User: A tryptophan on the sheet of this target, a YybH family protein, lies against the helix of a 67-residue minibinder. How is the interface built around it?

Target: MNFINGNITRIVERYTTDAKLFPNDSEIIEGFYDISKHFTMPENVKIVSHKIFPSEIKVVNENAYAYGTYEGTTLTPEGEKISWKGKYVNVWRKENGEWKVYLEIWNSIPL

Starting binder: EEEEEFVLELEITNEDGEVLLSFIFPKNPEIYDLMEAVGEKFILIFKAYGISDDLTMRIRLRPRRRR

Folding the sequences together gives this model.
């Protein structure tokens, strides 16, 4: 039996009904369940730090475009800390009067 | 021209005062809903990842920096 964490559900609700995610080296993700799985951490893997460094956001009518970089550190099941960083672009759109993410792409920057 | 002399800053900090996100928006009346949506999304993500249970979101008006 798969239970979707209530915190994950609230995250996915910040995405439009037809949102698309473009992960590094993966197929496009869409739909509530697949996006929910994206935000769900694997067992025994923990993110111990995460920061976002936005560069710019631009609003055009009912759309907005933003980009920046991000970084974080994952603790592996073996106890190793692995740092990572990357860059992202996303598009925001109003859906039922609320700003939500429509498109989001990211990929890694080698450390 | 005068409206571009100031910007709005959205800042999310943890309980230790560490800045996890700082977002700069143009100053205008229609931007606040977007700022709140951006802040809410990242607060939810940071909480779901277990990074902090006690996050603070601040929005402040500040002068645009010129050199």
């Amino acid at each position: 039996m798969n239970f979707i964490n209530g915190n994950i559900t609230r995250i996915v609700e910040r995405y439009t009904t037809d949102a698309k995610l473009f992960p590094n080296d993966s197929e496009i993700i869409e739909g509530f369940y697949d996006i929910s799985k994206h935000f769900t951490m694997p067992e025994n893997v923990k993110i111990v730090s995460h920061k976002i460094f936005p560069s710019e956001i631009k609003v055009v009518n009912e759309n907005a475009y933003a980009y920046g970089t991000y970084e974080g550190t994952t603790l592996t099941p073996e106890g190793e800390k692995i740092s990572w960083k990357g860059k992202y672009v996303n598009v925001w759109r109003k859906e039922n009067g609320e700003w939500k993410v429509y498109l989001e792409i990211w990929n890694s920057i080698p450390l | 021209e005068e409206e571009e002399e100031f910007v709005l800053e959205l800042e999310i900090t943890n309980e230790d005062g560490e800045v996890l996100l700082s977002f700069i928006f143009p100053k205008n009346p229609e931007i606040y809903d977007l700022m709140e949506a951006v802040g809410e999304k990242f607060i939810l993500i940071f909480k779901a990842y277990g990074i902090s249970d006690d996050l603070t979101m601040r929005i402040r008006l500040r002068p645009r920096r010129r050199r």

Advisor: Every structure and outcome here is computed, and none has been checked by experiment. That tryptophan, target Trp92, meets binder Leu34, Val38 and Lys41. Further along the helix, binder Leu44, Ile45, Phe46 and Tyr49 cover a surface that includes target Ile11, Phe39, Ile47 and His50. The binder's second strand runs beside the target from Lys51 to Ile57. Each candidate carries substitutions in the binder and is compared with the incumbent, the best design so far.

User: What happens with Phe46 to Arg and Ile51 to Val?

Advisor: The pair is predicted to destabilize the complex severely. Binder Phe46 and the loop residue Ile51 originally flank target His50, but the candidate cannot be placed reliably. A charge in this largely nonpolar patch may be the problem.

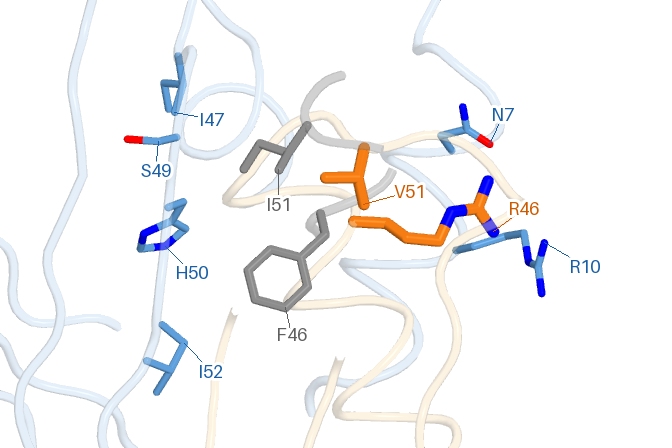
Phe46 to Arg and Ile51 to Val are overlaid on the earlier pose near target His50, with old side chains gray, new ones orange and target residues blue. Throughout, dashed lines are the polar contacts of just the one model drawn; some don't hold up in repeat predictions, and the text doesn't count them.

User: And Leu21 to Asp with Ile45 to Ala?

Advisor: These are predicted to destabilize the complex. Binder residue 21 shifts from target Ile52 to His50 and Lys51, and its strand loses a backbone hydrogen bond and a salt bridge. The alanine only grazes target Ile11 and misses Phe39, so both substitutions give up hydrophobic packing.

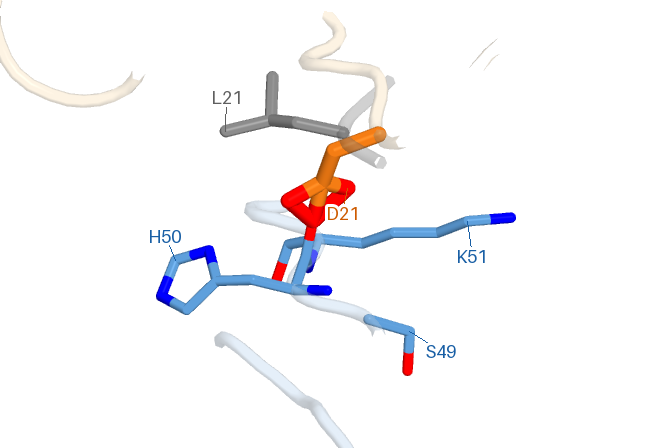
Leu21 to Asp appears beside target His50 and Lys51, with the old binder overlaid on the new pose.

User: What about Val38 to Pro, Ala48 to Val and Ile51 to Arg?

Advisor: Strong destabilization is predicted, with no dependable binding arrangement. Proline may distort the helix where the valine meets target Trp92, though the other substitutions could contribute.

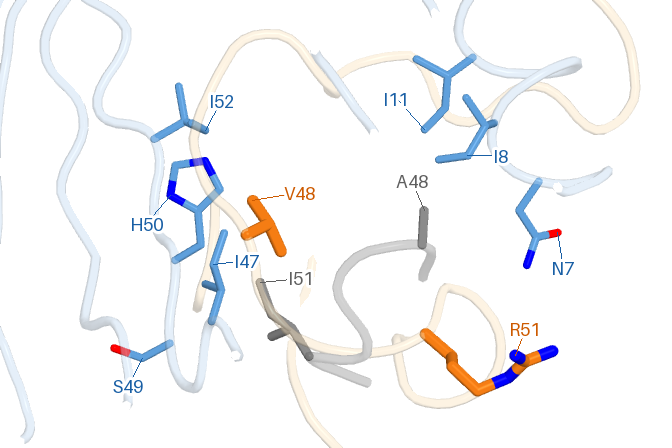
Ile51 to Arg and Ala48 to Val are overlaid on the earlier pose near target Ile11, Ile47 and His50.

User: How do Pro26 to Val and Leu34 to Tyr fare?

Advisor: They are predicted to destabilize the complex greatly. Binder loop position 26 has no lasting contact either way. The tyrosine keeps leucine's partners, reaches target Val59 and Ala64, and hydrogen bonds to Trp92. Those gains don't explain the result; crowding or an altered loop might.

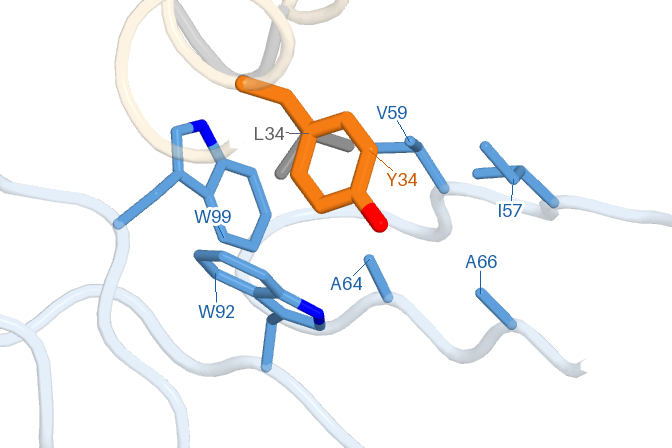
Leu34 to Tyr is shown among target Ile57, Val59, Trp92 and Trp99.

User: What of Phe23 to Ile, Leu44 to His and Ala48 to Asn?

Advisor: Predicted stability is essentially unchanged, so the incumbent stays. Binder His44 hydrogen bonds to target Asn7, and binder Asn48 to target Asn5 and the Phe39 backbone. These gains may offset losses along the strand, where binder Ile23 leaves target Glu56 and Ile57, and the salt bridge to target Lys51 and backbone bond to Ile52 disappear.

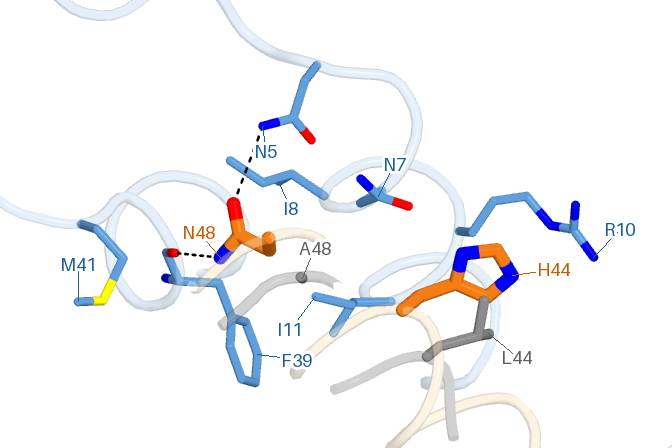
Leu44 to His and Ala48 to Asn appear with target Asn5, Asn7 and Phe39.

User: And Ser22 to Asp with Ala37 to Gly?

Advisor: This candidate is predicted to destabilize the complex. Binder position 22 remains marginal to the interface, while glycine removes the methyl group resting on target Trp99 and may also loosen the helix.

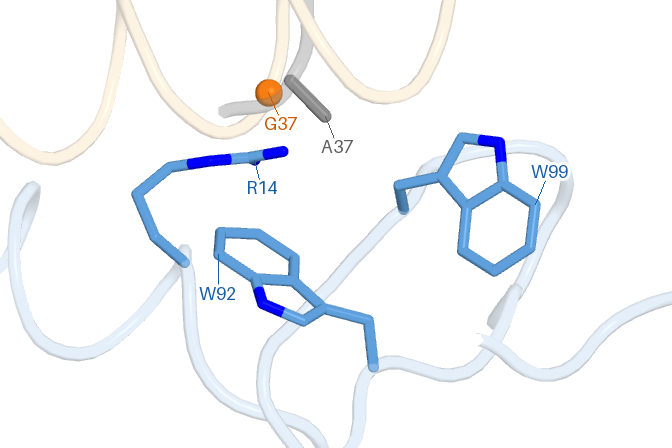
Ala37 to Gly is shown near target Trp92 and Trp99.

User: What follows from Phe23 to Ala, Lys41 to Asp and Ile51 to Gly?

Advisor: Destabilization is predicted. Binder Lys41 stretches along target Arg14, Tyr15, Trp92 and Val101 and pairs with Glu104; the short, negative aspartate keeps only Trp92. The other two substitutions also shed packing, so the cost may be shared.

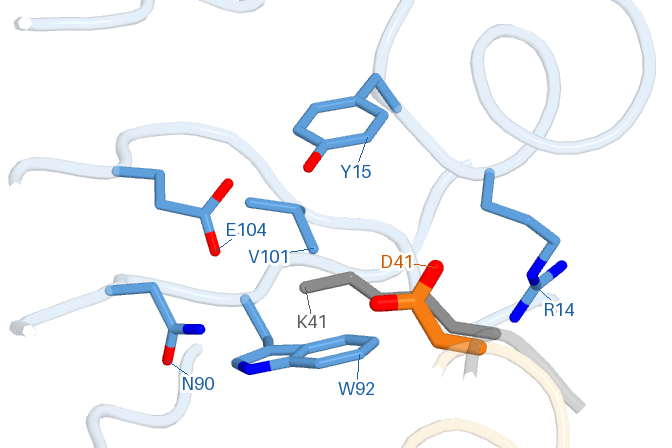
Lys41 to Asp is shown with target Tyr15, Trp92 and Glu104.

User: How about Asp33 to Ala, Lys41 to Arg and Phe42 to Met?

Advisor: Together they are predicted to stabilize the complex, and all three pass into a new incumbent. Binder Arg41 retains lysine's packing and salt bridge to target Glu104 while adding a hydrogen bond to target Tyr15. The methionine takes over against target Ile52, and binder position 33 still only brushes target Trp99. Arginine's extra hydrogen bond donors are a plausible cause, but their effect is not isolated.

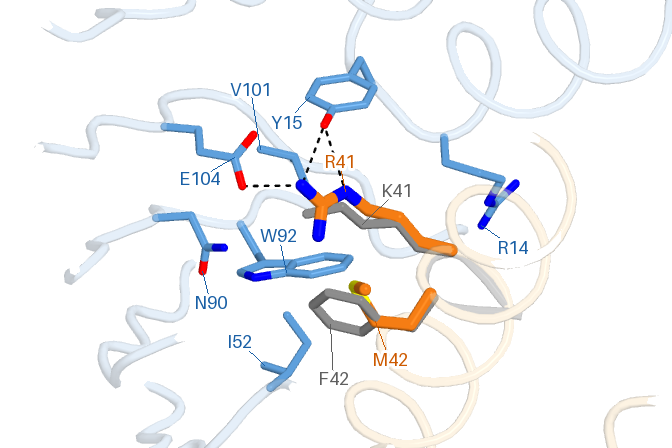
Lys41 to Arg and Phe42 to Met appear with target Tyr15, Ile52 and Glu104.

User: What about Ala33 to Ile, Leu44 to Phe and Phe46 to Leu?

Advisor: A large destabilization is predicted. The isoleucine gains packing against target Trp99, but binder residue 44 loses its backbone hydrogen bond to target Asn7. Binder Leu46 lets go of target His50 and Ile52, suggesting that it lacks the ring's reach.

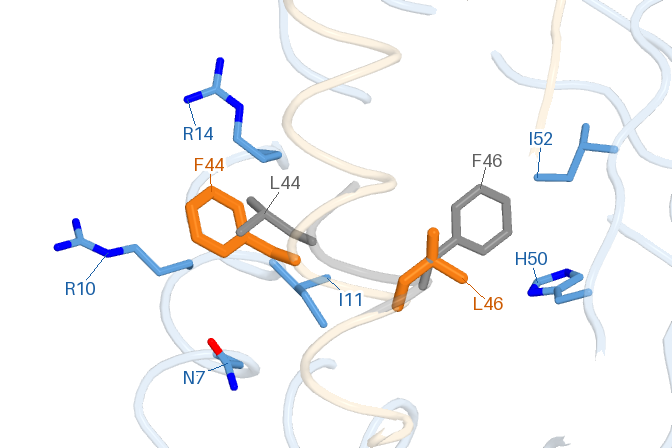
Leu44 to Phe and Phe46 to Leu are shown near target Asn7, His50 and Ile52.

User: And Val38 to Ile with Tyr49 to Arg?

Advisor: The prediction is that they destabilize the complex. The isoleucine still rests on target Trp92. The arginine hydrogen bonds to target His50 but leaves target Met41, perhaps a poor exchange for aromatic packing.

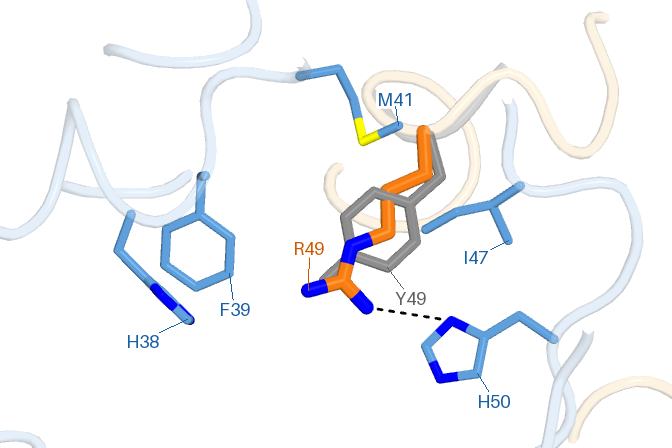
Tyr49 to Arg appears beside target Met41, Ile47 and His50.

User: How do Leu21 to Met, Ile45 to Gln and Tyr49 to Arg compare?

Advisor: They too are predicted to destabilize the complex. The methionine keeps leucine's partners, but glutamine loses target Ile11 and this time the new arginine loses target His50. Binder Arg41 also stops packing against target Tyr15 and Val101, suggesting a disturbance one helical turn from the glutamine.

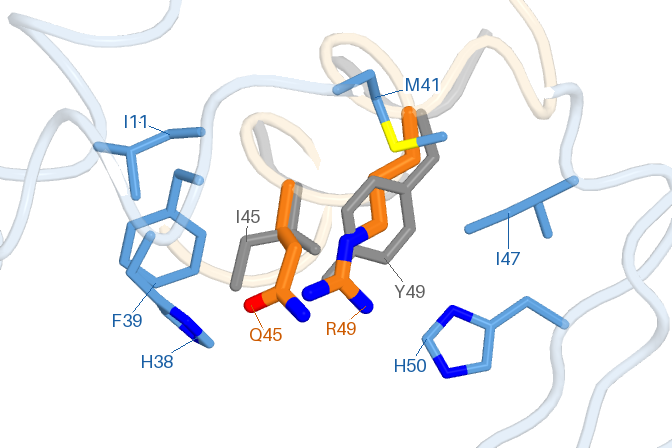
Tyr49 to Arg and Ile45 to Gln are shown with target Ile11, Phe39 and His50.

User: What of Ala33 to Ser, Leu44 to Glu and Phe46 to Tyr?

Advisor: This set is predicted to destabilize the complex sharply. Serine hydrogen bonds to target Trp99, but the backbone bond to target Asn7 goes, and the tyrosine holds target His50 without Ile52. Its hydroxyl may fit poorly there.

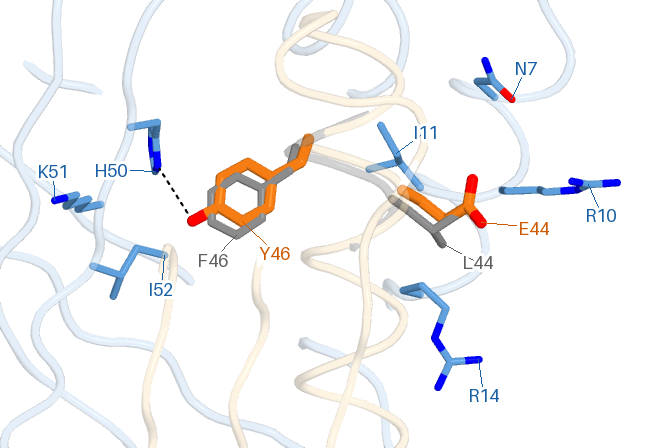
Leu44 to Glu and Phe46 to Tyr appear near target Arg10, His50 and Ile52.

User: And Val38 to Ile with Ile51 to Gly?

Advisor: Severe destabilization is predicted. Contact with target Trp92 persists, but glycine gives up the loop's packing on target Ile47, Ser49 and His50. Binder Phe46 also loses target Ile52, and binder Tyr49 loses target His50, so the loop isoleucine may brace both rings.

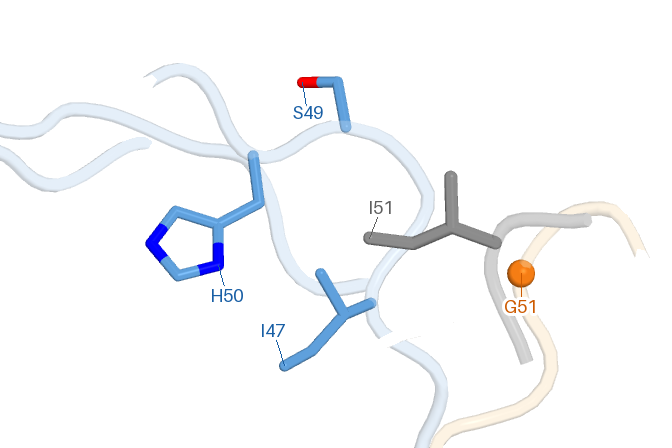
Ile51 to Gly is shown beside target Ile47, Ser49 and His50.

User: What happens with Phe23 to Leu, Leu34 to Ser and Tyr49 to Trp?

Advisor: They are predicted to destabilize the complex greatly. The new tryptophan adds packing and a hydrogen bond at target Phe39, but binder Leu23 loses target Glu56, and serine abandons target Ile57, Ala64 and Trp92. Emptying that hydrophobic pocket probably outweighs the gain.

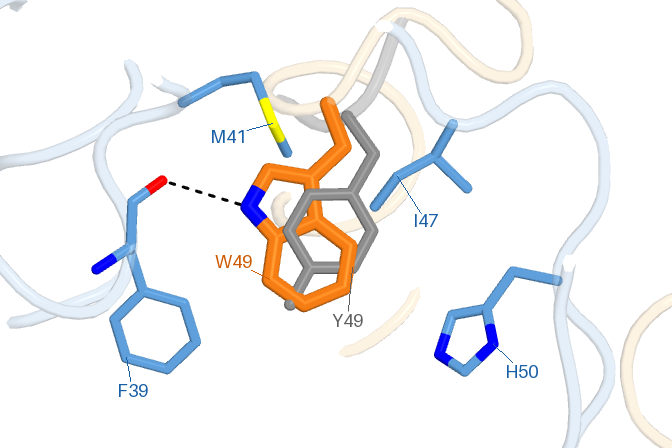
Tyr49 to Trp appears among target Phe39, Met41, Ile47 and His50.

User: How about Leu34 to Thr and Leu44 to Asp?

Advisor: This pair is predicted to destabilize the complex. Threonine hydrogen bonds to target Trp99 but loses Ala64 and Trp92. Aspartate forms salt bridges with target Arg10 and Arg14 but loses Ile11 and Asn7. The new polar bonds apparently do not repay the lost packing.

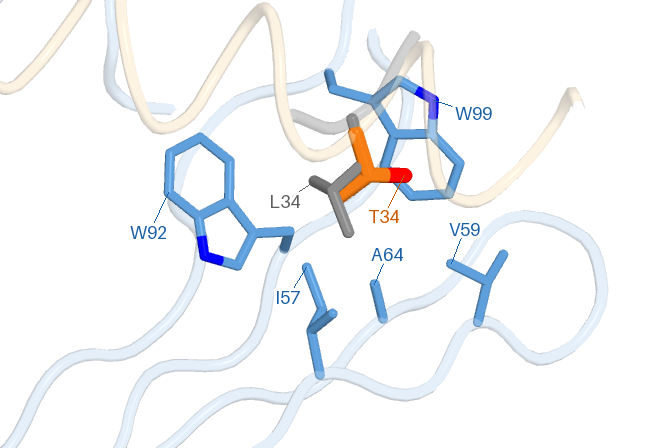
Leu34 to Thr is shown with target Ile57, Trp92 and Trp99.

User: And Leu21 to Met with Ile31 to Met?

Advisor: These are predicted to stabilize the complex, and both join the incumbent. Binder Met21 keeps target Ile52 and Pro54, while binder Met31, early in the helix, settles against target Val59, which isoleucine only skims. Binder Phe25 also replaces Met35 against target Ile57. The longer reach at position 31 may help, though neither substitution is tested alone.

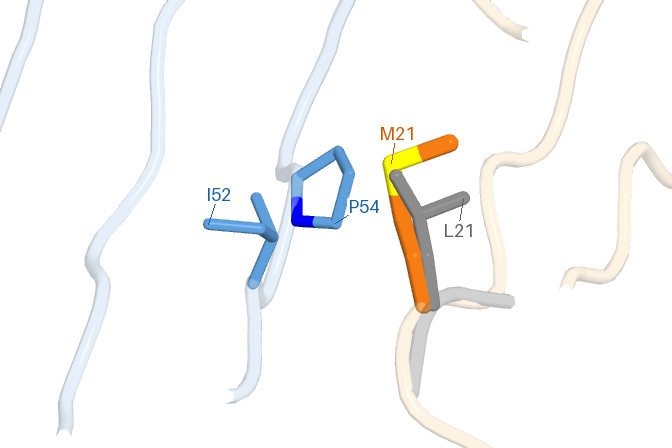
Leu21 to Met appears beside target Ile52 and Pro54.

User: What about Asn28 to Ser and Ile45 to Gln?

Advisor: Destabilization is the predicted result. Binder loop position 28 has no persistent contact before or after. Glutamine again keeps target Phe39 but loses Ile11, and binder Arg41 again loses packing on target Tyr15 and Val101, pointing to a need for a nonpolar residue at 45.

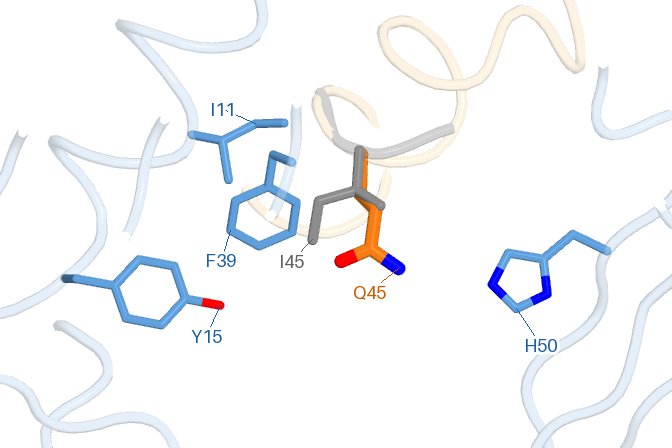
Ile45 to Gln is shown near target Ile11, Tyr15 and Phe39.

User: How do Phe25 to Tyr and Met35 to Leu fare?

Advisor: They are predicted to destabilize the complex. Both new residues merely brush target Ile57, which the phenylalanine covers. Binder Met31 moves from target Val59 to Ile57, and a new salt bridge between binder Glu30 and target Lys94 seems insufficient to compensate.

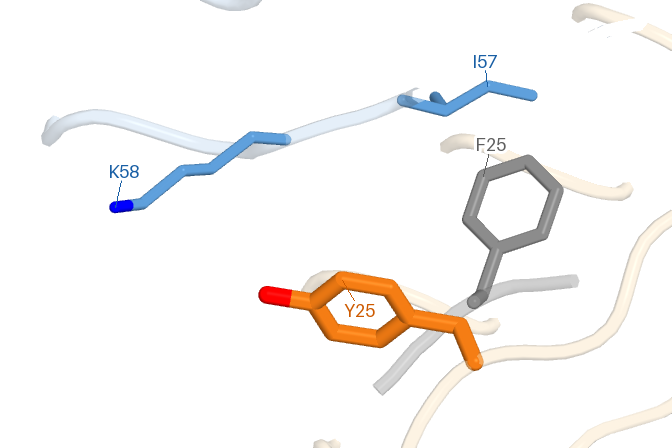
Phe25 to Tyr appears beside target Ile57 and Lys58.

User: And Phe25 to Tyr with Ile45 to Gln?

Advisor: The combination is predicted to destabilize the complex. The tyrosine makes no lasting contact, the glutamine only grazes target Ile11, Phe39 and His50, and binder Arg41 loses the same packing as before. Added polarity seems to suit neither position.

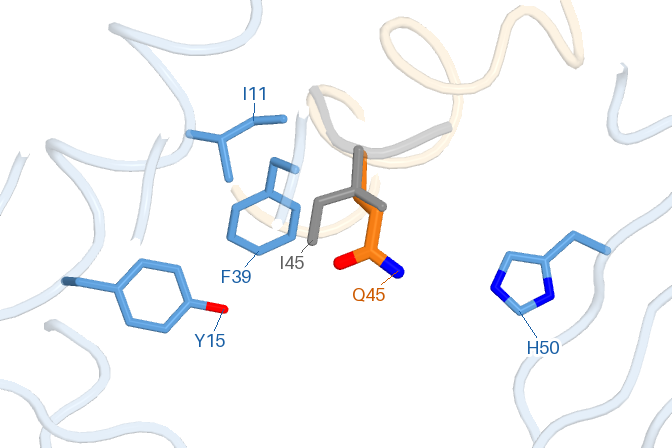
Ile45 to Gln is shown with target Ile11, Phe39 and His50.

User: Which design comes out best overall?

Advisor: It is the incumbent carrying Leu21 to Met, Ile31 to Met, Asp33 to Ala, Lys41 to Arg and Phe42 to Met. Together these are predicted to stabilize the complex greatly relative to the start.

Final binder: EEEEEFVLELEITNEDGEVLMSFIFPKNPEMYALMEAVGERMILIFKAYGISDDLTMRIRLRPRRRR

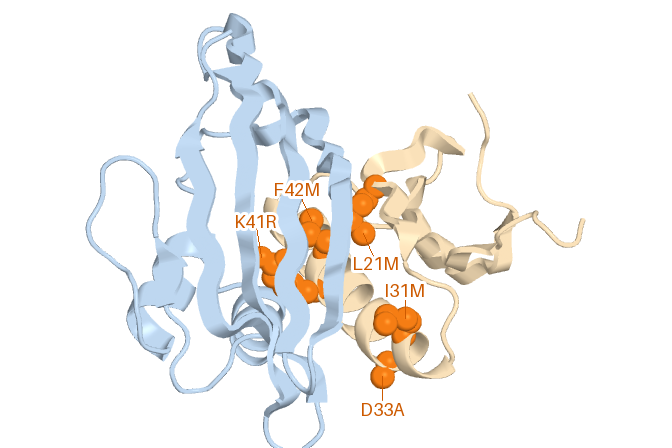
The whole final complex shows the target in pale blue, the binder in pale orange and the substituted side chains as orange spheres.

User: What does this target want from a binder?

Advisor: The predictions favor a closely fitted hydrophobic face with a long, positive side chain at binder position 41. Arginine there lies against target Trp92 and bonds to Tyr15 and Glu104. Around the target's tryptophans they favor binder Leu34, Ala37 and Val38, with Met31 reaching target Val59. Further along, they favor nonpolar binder Leu44 and Ile45 against target Ile11, and aromatic binder Phe46 and Tyr49, together with Ile51, around target His50. Binder Met21, Phe23, Phe25 and Met42 supply nonpolar cover from target Ile52 to Ile57.

Because the substitutions come in groups, these preferences are inferences. The predictions argue against glycine or proline at contact positions, much larger or smaller residues at binder 34, added polarity at 25, 45 or 46, and acids at 41 or 44. They favor a new hydrogen bond or salt bridge only when the surrounding packing survives.